# Shaping a minibinder for a prepilin-type processing-associated protein

A lone tryptophan stood out in this binding site, the only aromatic residue on a surface built mostly from small and aliphatic ones. It belonged to the target, the prepilin-type processing-associated H-X9-DG protein from Nitrobacteraceae.

Target sequence: MSALMTKPVAAPTAIAVSEHLDRLELTMEGQRLELSAGRLRAACKCAHCLRARIDGVFPAQFDGIAITTVAPIGGYAVNIGFSDGHVRGIYPWAYLLQLSAA

Starting minibinder, 85 residues: SNHMKLDPENDEITLDLDMPSDITYTTKAKSVKRISKDRYLPTFTVTATRGGKTKTLEFKNQIISEDKLDDFAEEVKAIILANLQ

The predicted pose of the binder on its target:
Amino acid sequence: MSALMTKPVAAPTAIAVSEHLDRLELTMEGQRLELSAGRLRAACKCAHCLRARIDGVFPAQFDGIAITTVAPIGGYAVNIGFSDGHVRGIYPWAYLLQLSAA
Amino acid sequence: SNHMKLDPENDEITLDLDMPSDITYTTKAKSVKRISKDRYLPTFTVTATRGGKTKTLEFKNQIISEDKLDDFAEEVKAIILANLQ
Repeated sequence: MSALMTKPVAAPTAIAVSEHLDRLELTMEGQRLELSAGRLRAACKCAHCLRARIDGVFPAQFDGIAITTVAPIGGYAVNIGFSDGHVRGIYPWAYLLQLSAA
Repeated sequence: SNHMKLDPENDEITLDLDMPSDITYTTKAKSVKRISKDRYLPTFTVTATRGGKTKTLEFKNQIISEDKLDDFAEEVKAIILANLQ
């Protein structure tokens, strides 16, 4: 790649939750992205989840997780709430794109 | 200020955005479902135009609490502006 572009924070053209509320679906930069609720929950970087990782008590996986709320924030991120009661998850668009590429 | 109103009985959405005067937009509701006392699943599109550039944004099964509707409208505005530059 001979020219490295500054990575813009691209807003999605589509935001969807799957019929069973178990996946977040986005269209970003013309690409369709799909992230399971369990993966999103496991990827949460809120202060409580970071503390749980430091303390060694963060679960390795989240089974049976559904999305209970989706609230865009400031045009740069989305707040996602989950069926386990966790509502602190904030996911910048760039982070969602990063998660989908991994 | 920005305002959203949902009518699940008629599958209707009102979206009133305080947009720059050079942007026009149209909202089309596809469905509005009530999933609990205070939560909804609206599905809708917004088609916005600025200077001959047109973008259609899709929002499917947007799980929204009633007390957050106006906050959500403000964020829809931000996404439209980001897509129209």

All structures here were predicted, and every verdict on binding was computed from them rather than measured.

In the starting model, the binder's fifth strand paired with the target strand running from T13 to V17. The binder loop that followed reached toward target residues I67 to V70, and the binder's helix lay over target P72. Each mutant was compared with the template, meaning the best design so far.

## 1. N61F

What N61F did, basically, was sharply reduce predicted binding. Binder N61, in the loop after strand 5, had rested against target V17 and hydrogen-bonded to its backbone. With phenylalanine there, no reliable complex emerged. The ring cannot make a side-chain hydrogen bond and was probably too bulky as well.

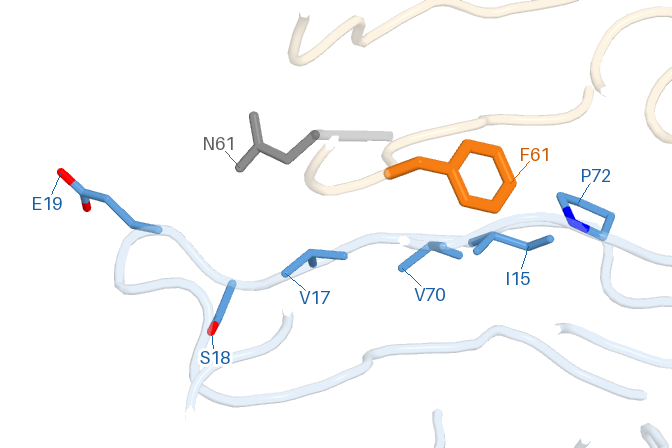
N61F laid onto the template's pose, with the old side chain gray, the new one orange, and target residues including V17, S18 and E19 blue. Throughout, dashed lines are the polar contacts of just the one model drawn; the description keeps to bonds found in a majority of the models.

## 2. E58R

Following E58R, the binder was predicted to bind about as strongly as before, and the template stayed. In binder strand 5, glutamate and arginine alike made backbone hydrogen bonds with target T13 and I15 and leaned on A14. Reversing the charge probably mattered little because the pairing ran through the main chain.

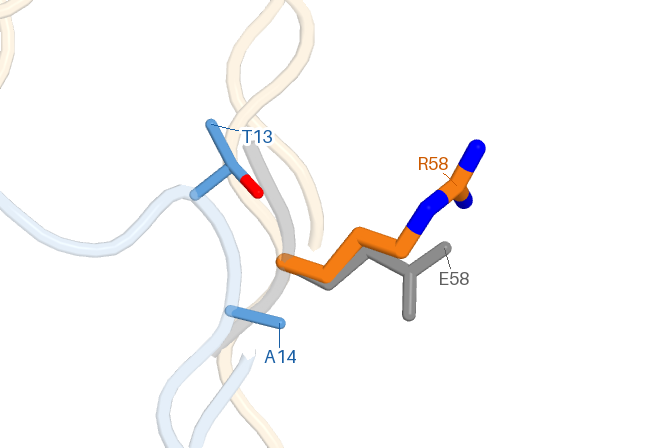
E58R beside target T13 and A14.

## 3. N61M

Grafting N61M onto the template greatly loosened its modelled grip. The asparagine's contacts with target V17 gave way to an uncertain binding arrangement. Methionine is flexible yet fared like phenylalanine, suggesting that this loop position needed the small polar amide.

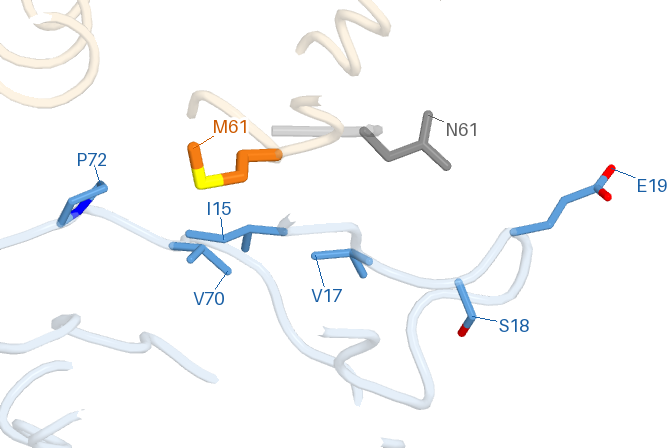
N61M among target I15, V17, S18 and E19.

## 4. E58Q

Following E58Q, the target was expected to be bound about as well as by the template, which was retained. Glutamine preserved the backbone pairing with target T13 and I15 and the contact with A14. Negative, positive and neutral side chains had now served about equally here.

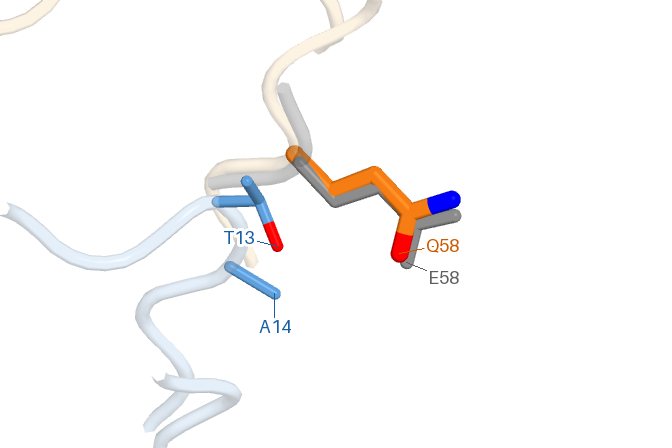
E58Q with target T13 and A14.

## 5. I63H

After I63H, the binder showed a large loss in predicted affinity. Its loop residue I63 had nestled among target V17, L21, I67, T68 and T69, with a backbone hydrogen bond to V70. The mutant could not be placed with confidence. A flat, polar ring presumably fitted this largely hydrophobic pocket poorly.

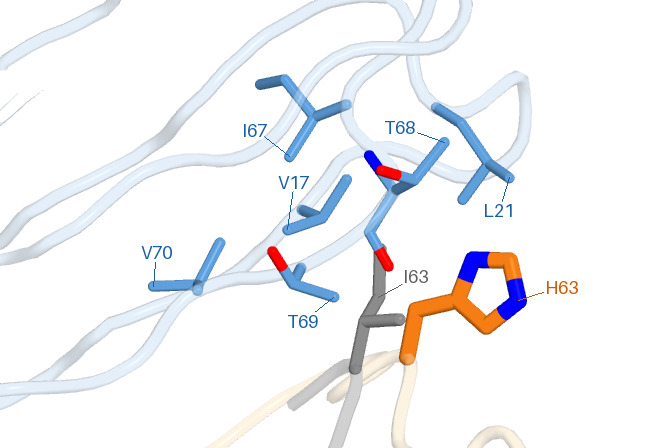
I63H amid target V17, L21 and I67 to V70.

## 6. L57Y

The effect of L57Y was to reduce computed binding. Binder L57, in strand 5, had lain against target T13, whereas the tyrosine mutant had no dependable docking position. The larger ring may have disturbed the end of the strand pairing.

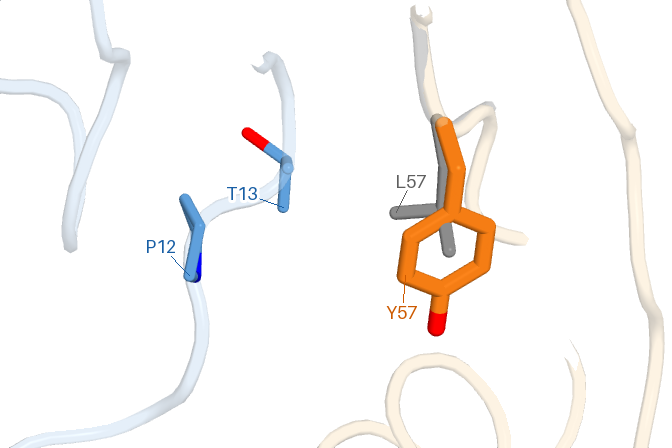
L57Y near target P12 and T13.

## 7. E58W

Following E58W, the binder was predicted to bind far more weakly. The model no longer settled on a complex, so the pairing with target T13 and I15 could not be confirmed. Since glutamate, arginine and glutamine are all flexible and polar, the likely problem was the rigid bulk of tryptophan beside target A14.

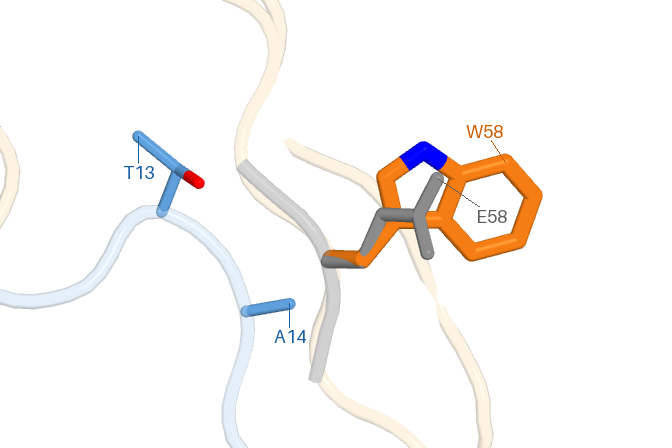
E58W next to target T13 and A14.

## 8. E75D

Grafting E75D onto the template left its predicted grip about the same, and the change was not kept. Binder E75, in the helix, had touched target P72 and I73 and hydrogen-bonded to the backbone of G74. The shorter aspartate reached only P72, so the extra contacts apparently brought little net benefit.

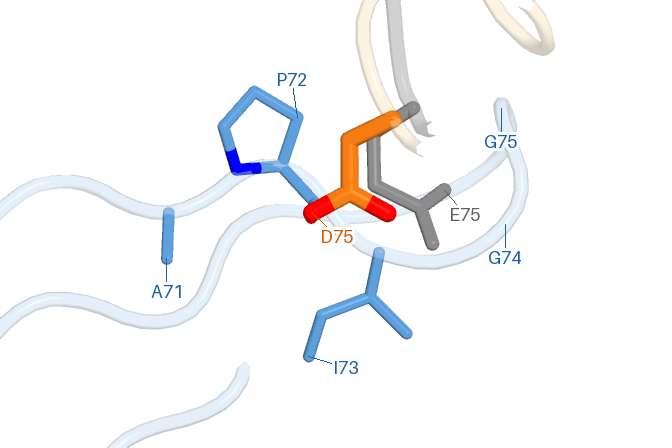
E75D facing target residues A71 to G75.

## 9. L41M

Following L41M, the target was predicted to be bound better than by the template, and this mutant took its place. In binder strand 4, both leucine and methionine only grazed target L21, so the contacts did not explain the gain. An unbranched hydrophobic chain may simply have settled more comfortably at this edge.

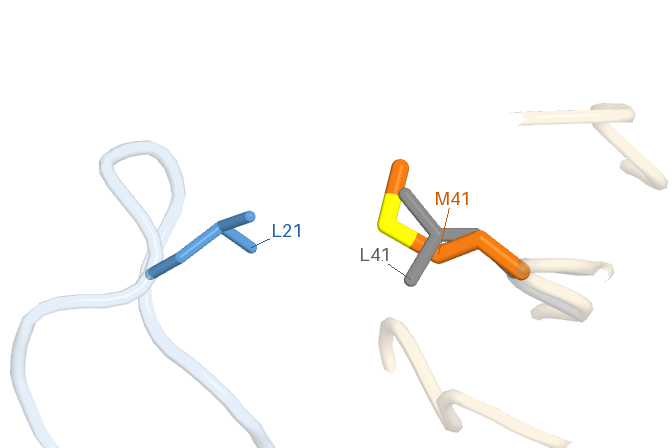
L41M beside target L21.

## 10. I63K

After I63K, computed affinity fell far below that of the new template. Binder I63 had fitted against target V17, I67, T68 and T69 while pairing with V70, but lysine yielded no trustworthy complex. Burying a charge means stripping away its water, a cost this pocket probably could not repay.

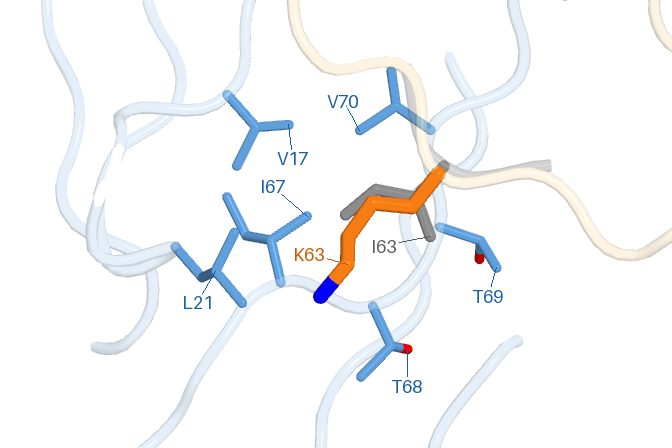
I63K with target V17, L21 and I67 to V70.

## 11. I79L

What I79L did was greatly boost predicted binding, and it joined L41M in the template. In the binder helix, isoleucine had rested on target P72. Leucine instead lightly brushed target A11, P12, I15, P72, G75 and the tryptophan, W93, while binder F72 gained contact with target A71.

The two side chains are isomers, but leucine branches farther from the backbone and generally suits helices better. That shape may have let the helix seat more snugly on this nonpolar patch.

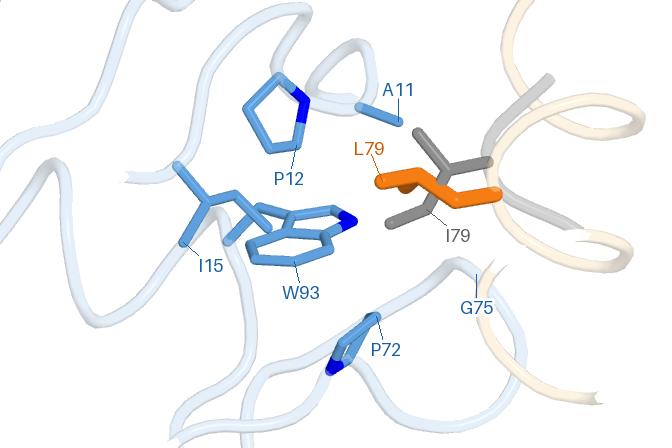
I79L among target A11, P12, I15, P72, G75 and W93.

## 12. M41Q

Following M41Q, the binder was expected to bind more weakly. Glutamine skimmed target L21 just as methionine had, so again the contacts offered no explanation. The two are similar in length, which hinted that methionine's nonpolar character counted along with its shape.

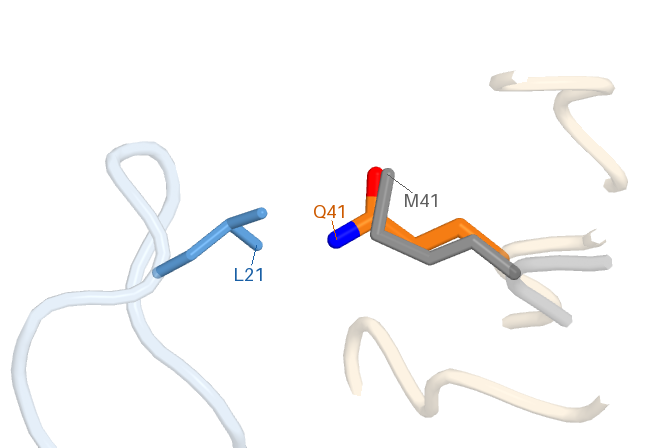
M41Q near target L21.

## 13. I63T

Introducing I63T into the template loosened its modelled grip. Threonine still met target T68 and T69, but lost V17, L21, I67 and the backbone hydrogen bond to V70. It branches like isoleucine, which may explain why part of the fit survived, but seemed too short and polar to fill the pocket.

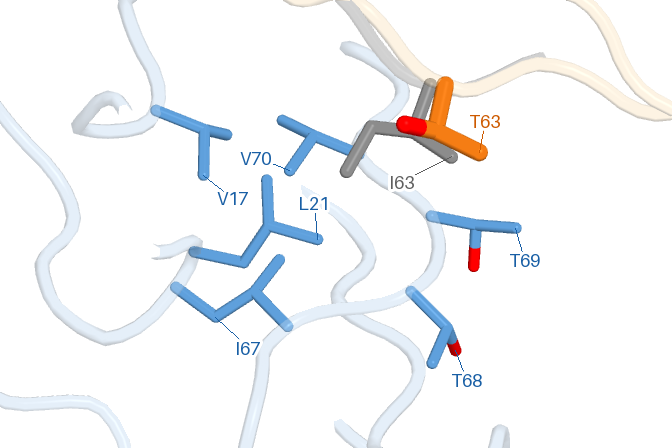
I63T alongside target V17, L21 and I67 to V70.

## 14. L79G

Following L79G, the target was predicted to be bound far worse than by the template. Binder L79 had reached the patch around target P12, P72 and W93, and without it the binder's placement became doubtful. Glycine probably left a gap there and may also have destabilized the helix.

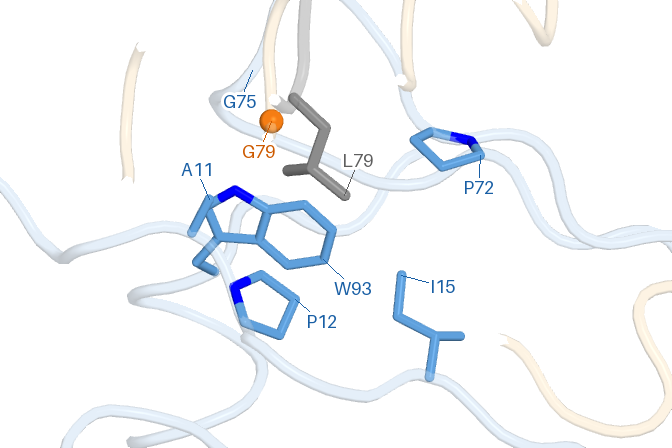
L79G with target residues including P12, I15, P72 and W93.

## 15. F59I

After F59I, the binder showed a loss in computed affinity. In strand 5, isoleucine actually pressed on target I15, which phenylalanine had only grazed. Elsewhere, however, binder Q62 switched its hydrogen bond from the backbone of target I15 to that of V70, binder I63 lost target L21, and binder F72 lost target A71. A closer local contact apparently came at the expense of the surrounding fit.

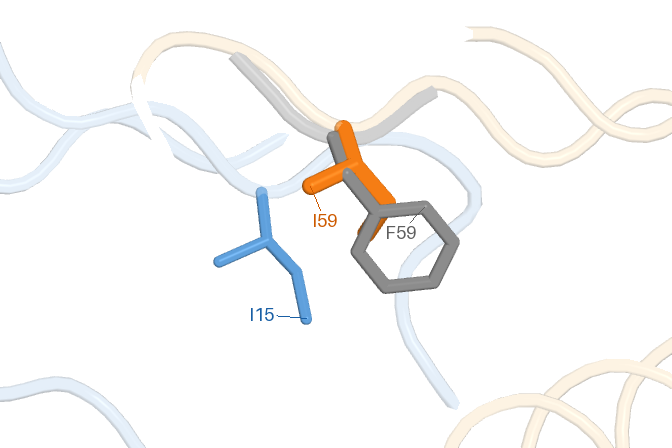
F59I beside target I15.

## 16. E75G

In essence, E75G boosted predicted binding, and it was carried forward. Binder E75 had contacted target P72 and I73 and hydrogen-bonded to the backbone of G74. Glycine scarcely reached P72, but binder L79 now sat firmly against target P12.

Removing the side chain may have let the helix settle closer, which merely shortening it to aspartate evidently had not achieved. Glycine thus had opposite effects at positions just one helical turn apart.

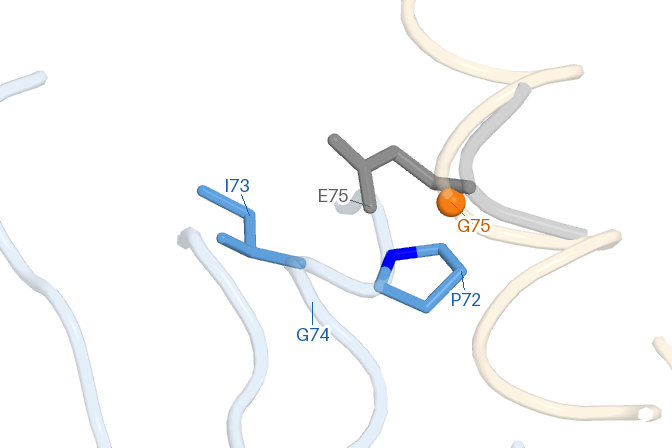
E75G facing target P72, I73 and G74.

## 17. A82Q

Following A82Q, the binder was predicted to bind about as strongly as before, so the template kept alanine. Binder A82, late in the helix, had rested on target G75, whereas the longer glutamine met target A11 instead. The exchange appeared to be roughly even.

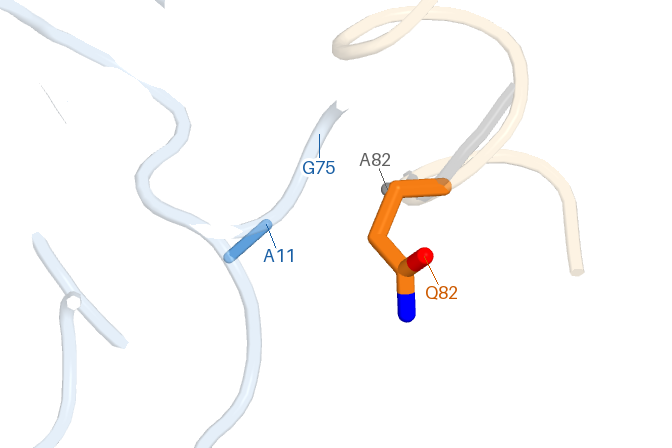
A82Q with target A11 and G75.

## The resulting design and the target's preferences

The best design was mutant 16, which combined L41M, E75G and I79L. Its predicted binding was far better than that of the starting design, and its interface was modelled with confidence.

Final sequence: SNHMKLDPENDEITLDLDMPSDITYTTKAKSVKRISKDRYMPTFTVTATRGGKTKTLEFKNQIISEDKLDDFAEGVKALILANLQ

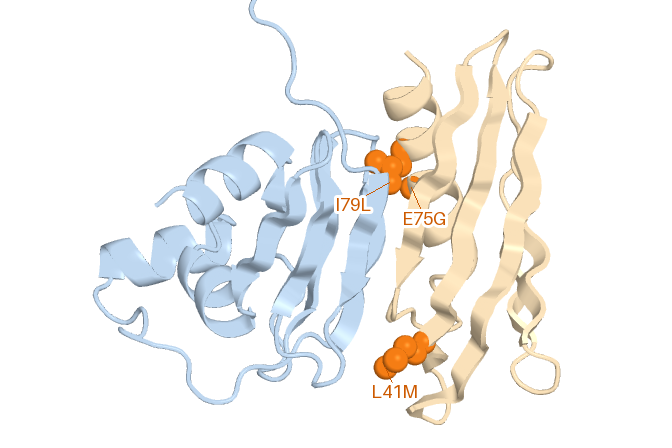
The whole final complex, with the target pale blue, the binder pale orange, and the changes L41M, E75G and I79L as orange spheres.

The predictions favored a binder that paired its backbone with the target's strand, through binder E58 and K60 against target T13, I15 and V17. Binder position 58 accepted flexible polar side chains regardless of charge. Nearby, leucine was preferred to tyrosine at 57, and phenylalanine to isoleucine at 59.

In the binder loop, the models favored asparagine at 61, bonded to the backbone of target V17, and isoleucine at 63, filling the pocket formed by target V17, L21 and I67 to T69. At binder position 41, on the rim, methionine did best, for reasons the contacts left open.

Along the binder helix, they favored leucine at 79, which finally lay against target P12 and W93, and glycine at 75. Binder F72 covered target A71 and P72, binder A78 met target G74, and binder position 82 took alanine or glutamine. Binder R39 and N83 hydrogen-bonded to the backbones of target T68 and P12 respectively, though neither was varied.

The binder changes to avoid, by these predictions, were large aromatics at 57 or 58, bulky hydrophobic residues at 61, polar or charged residues at 63, glutamine at 41, and removal of the side chain at 79.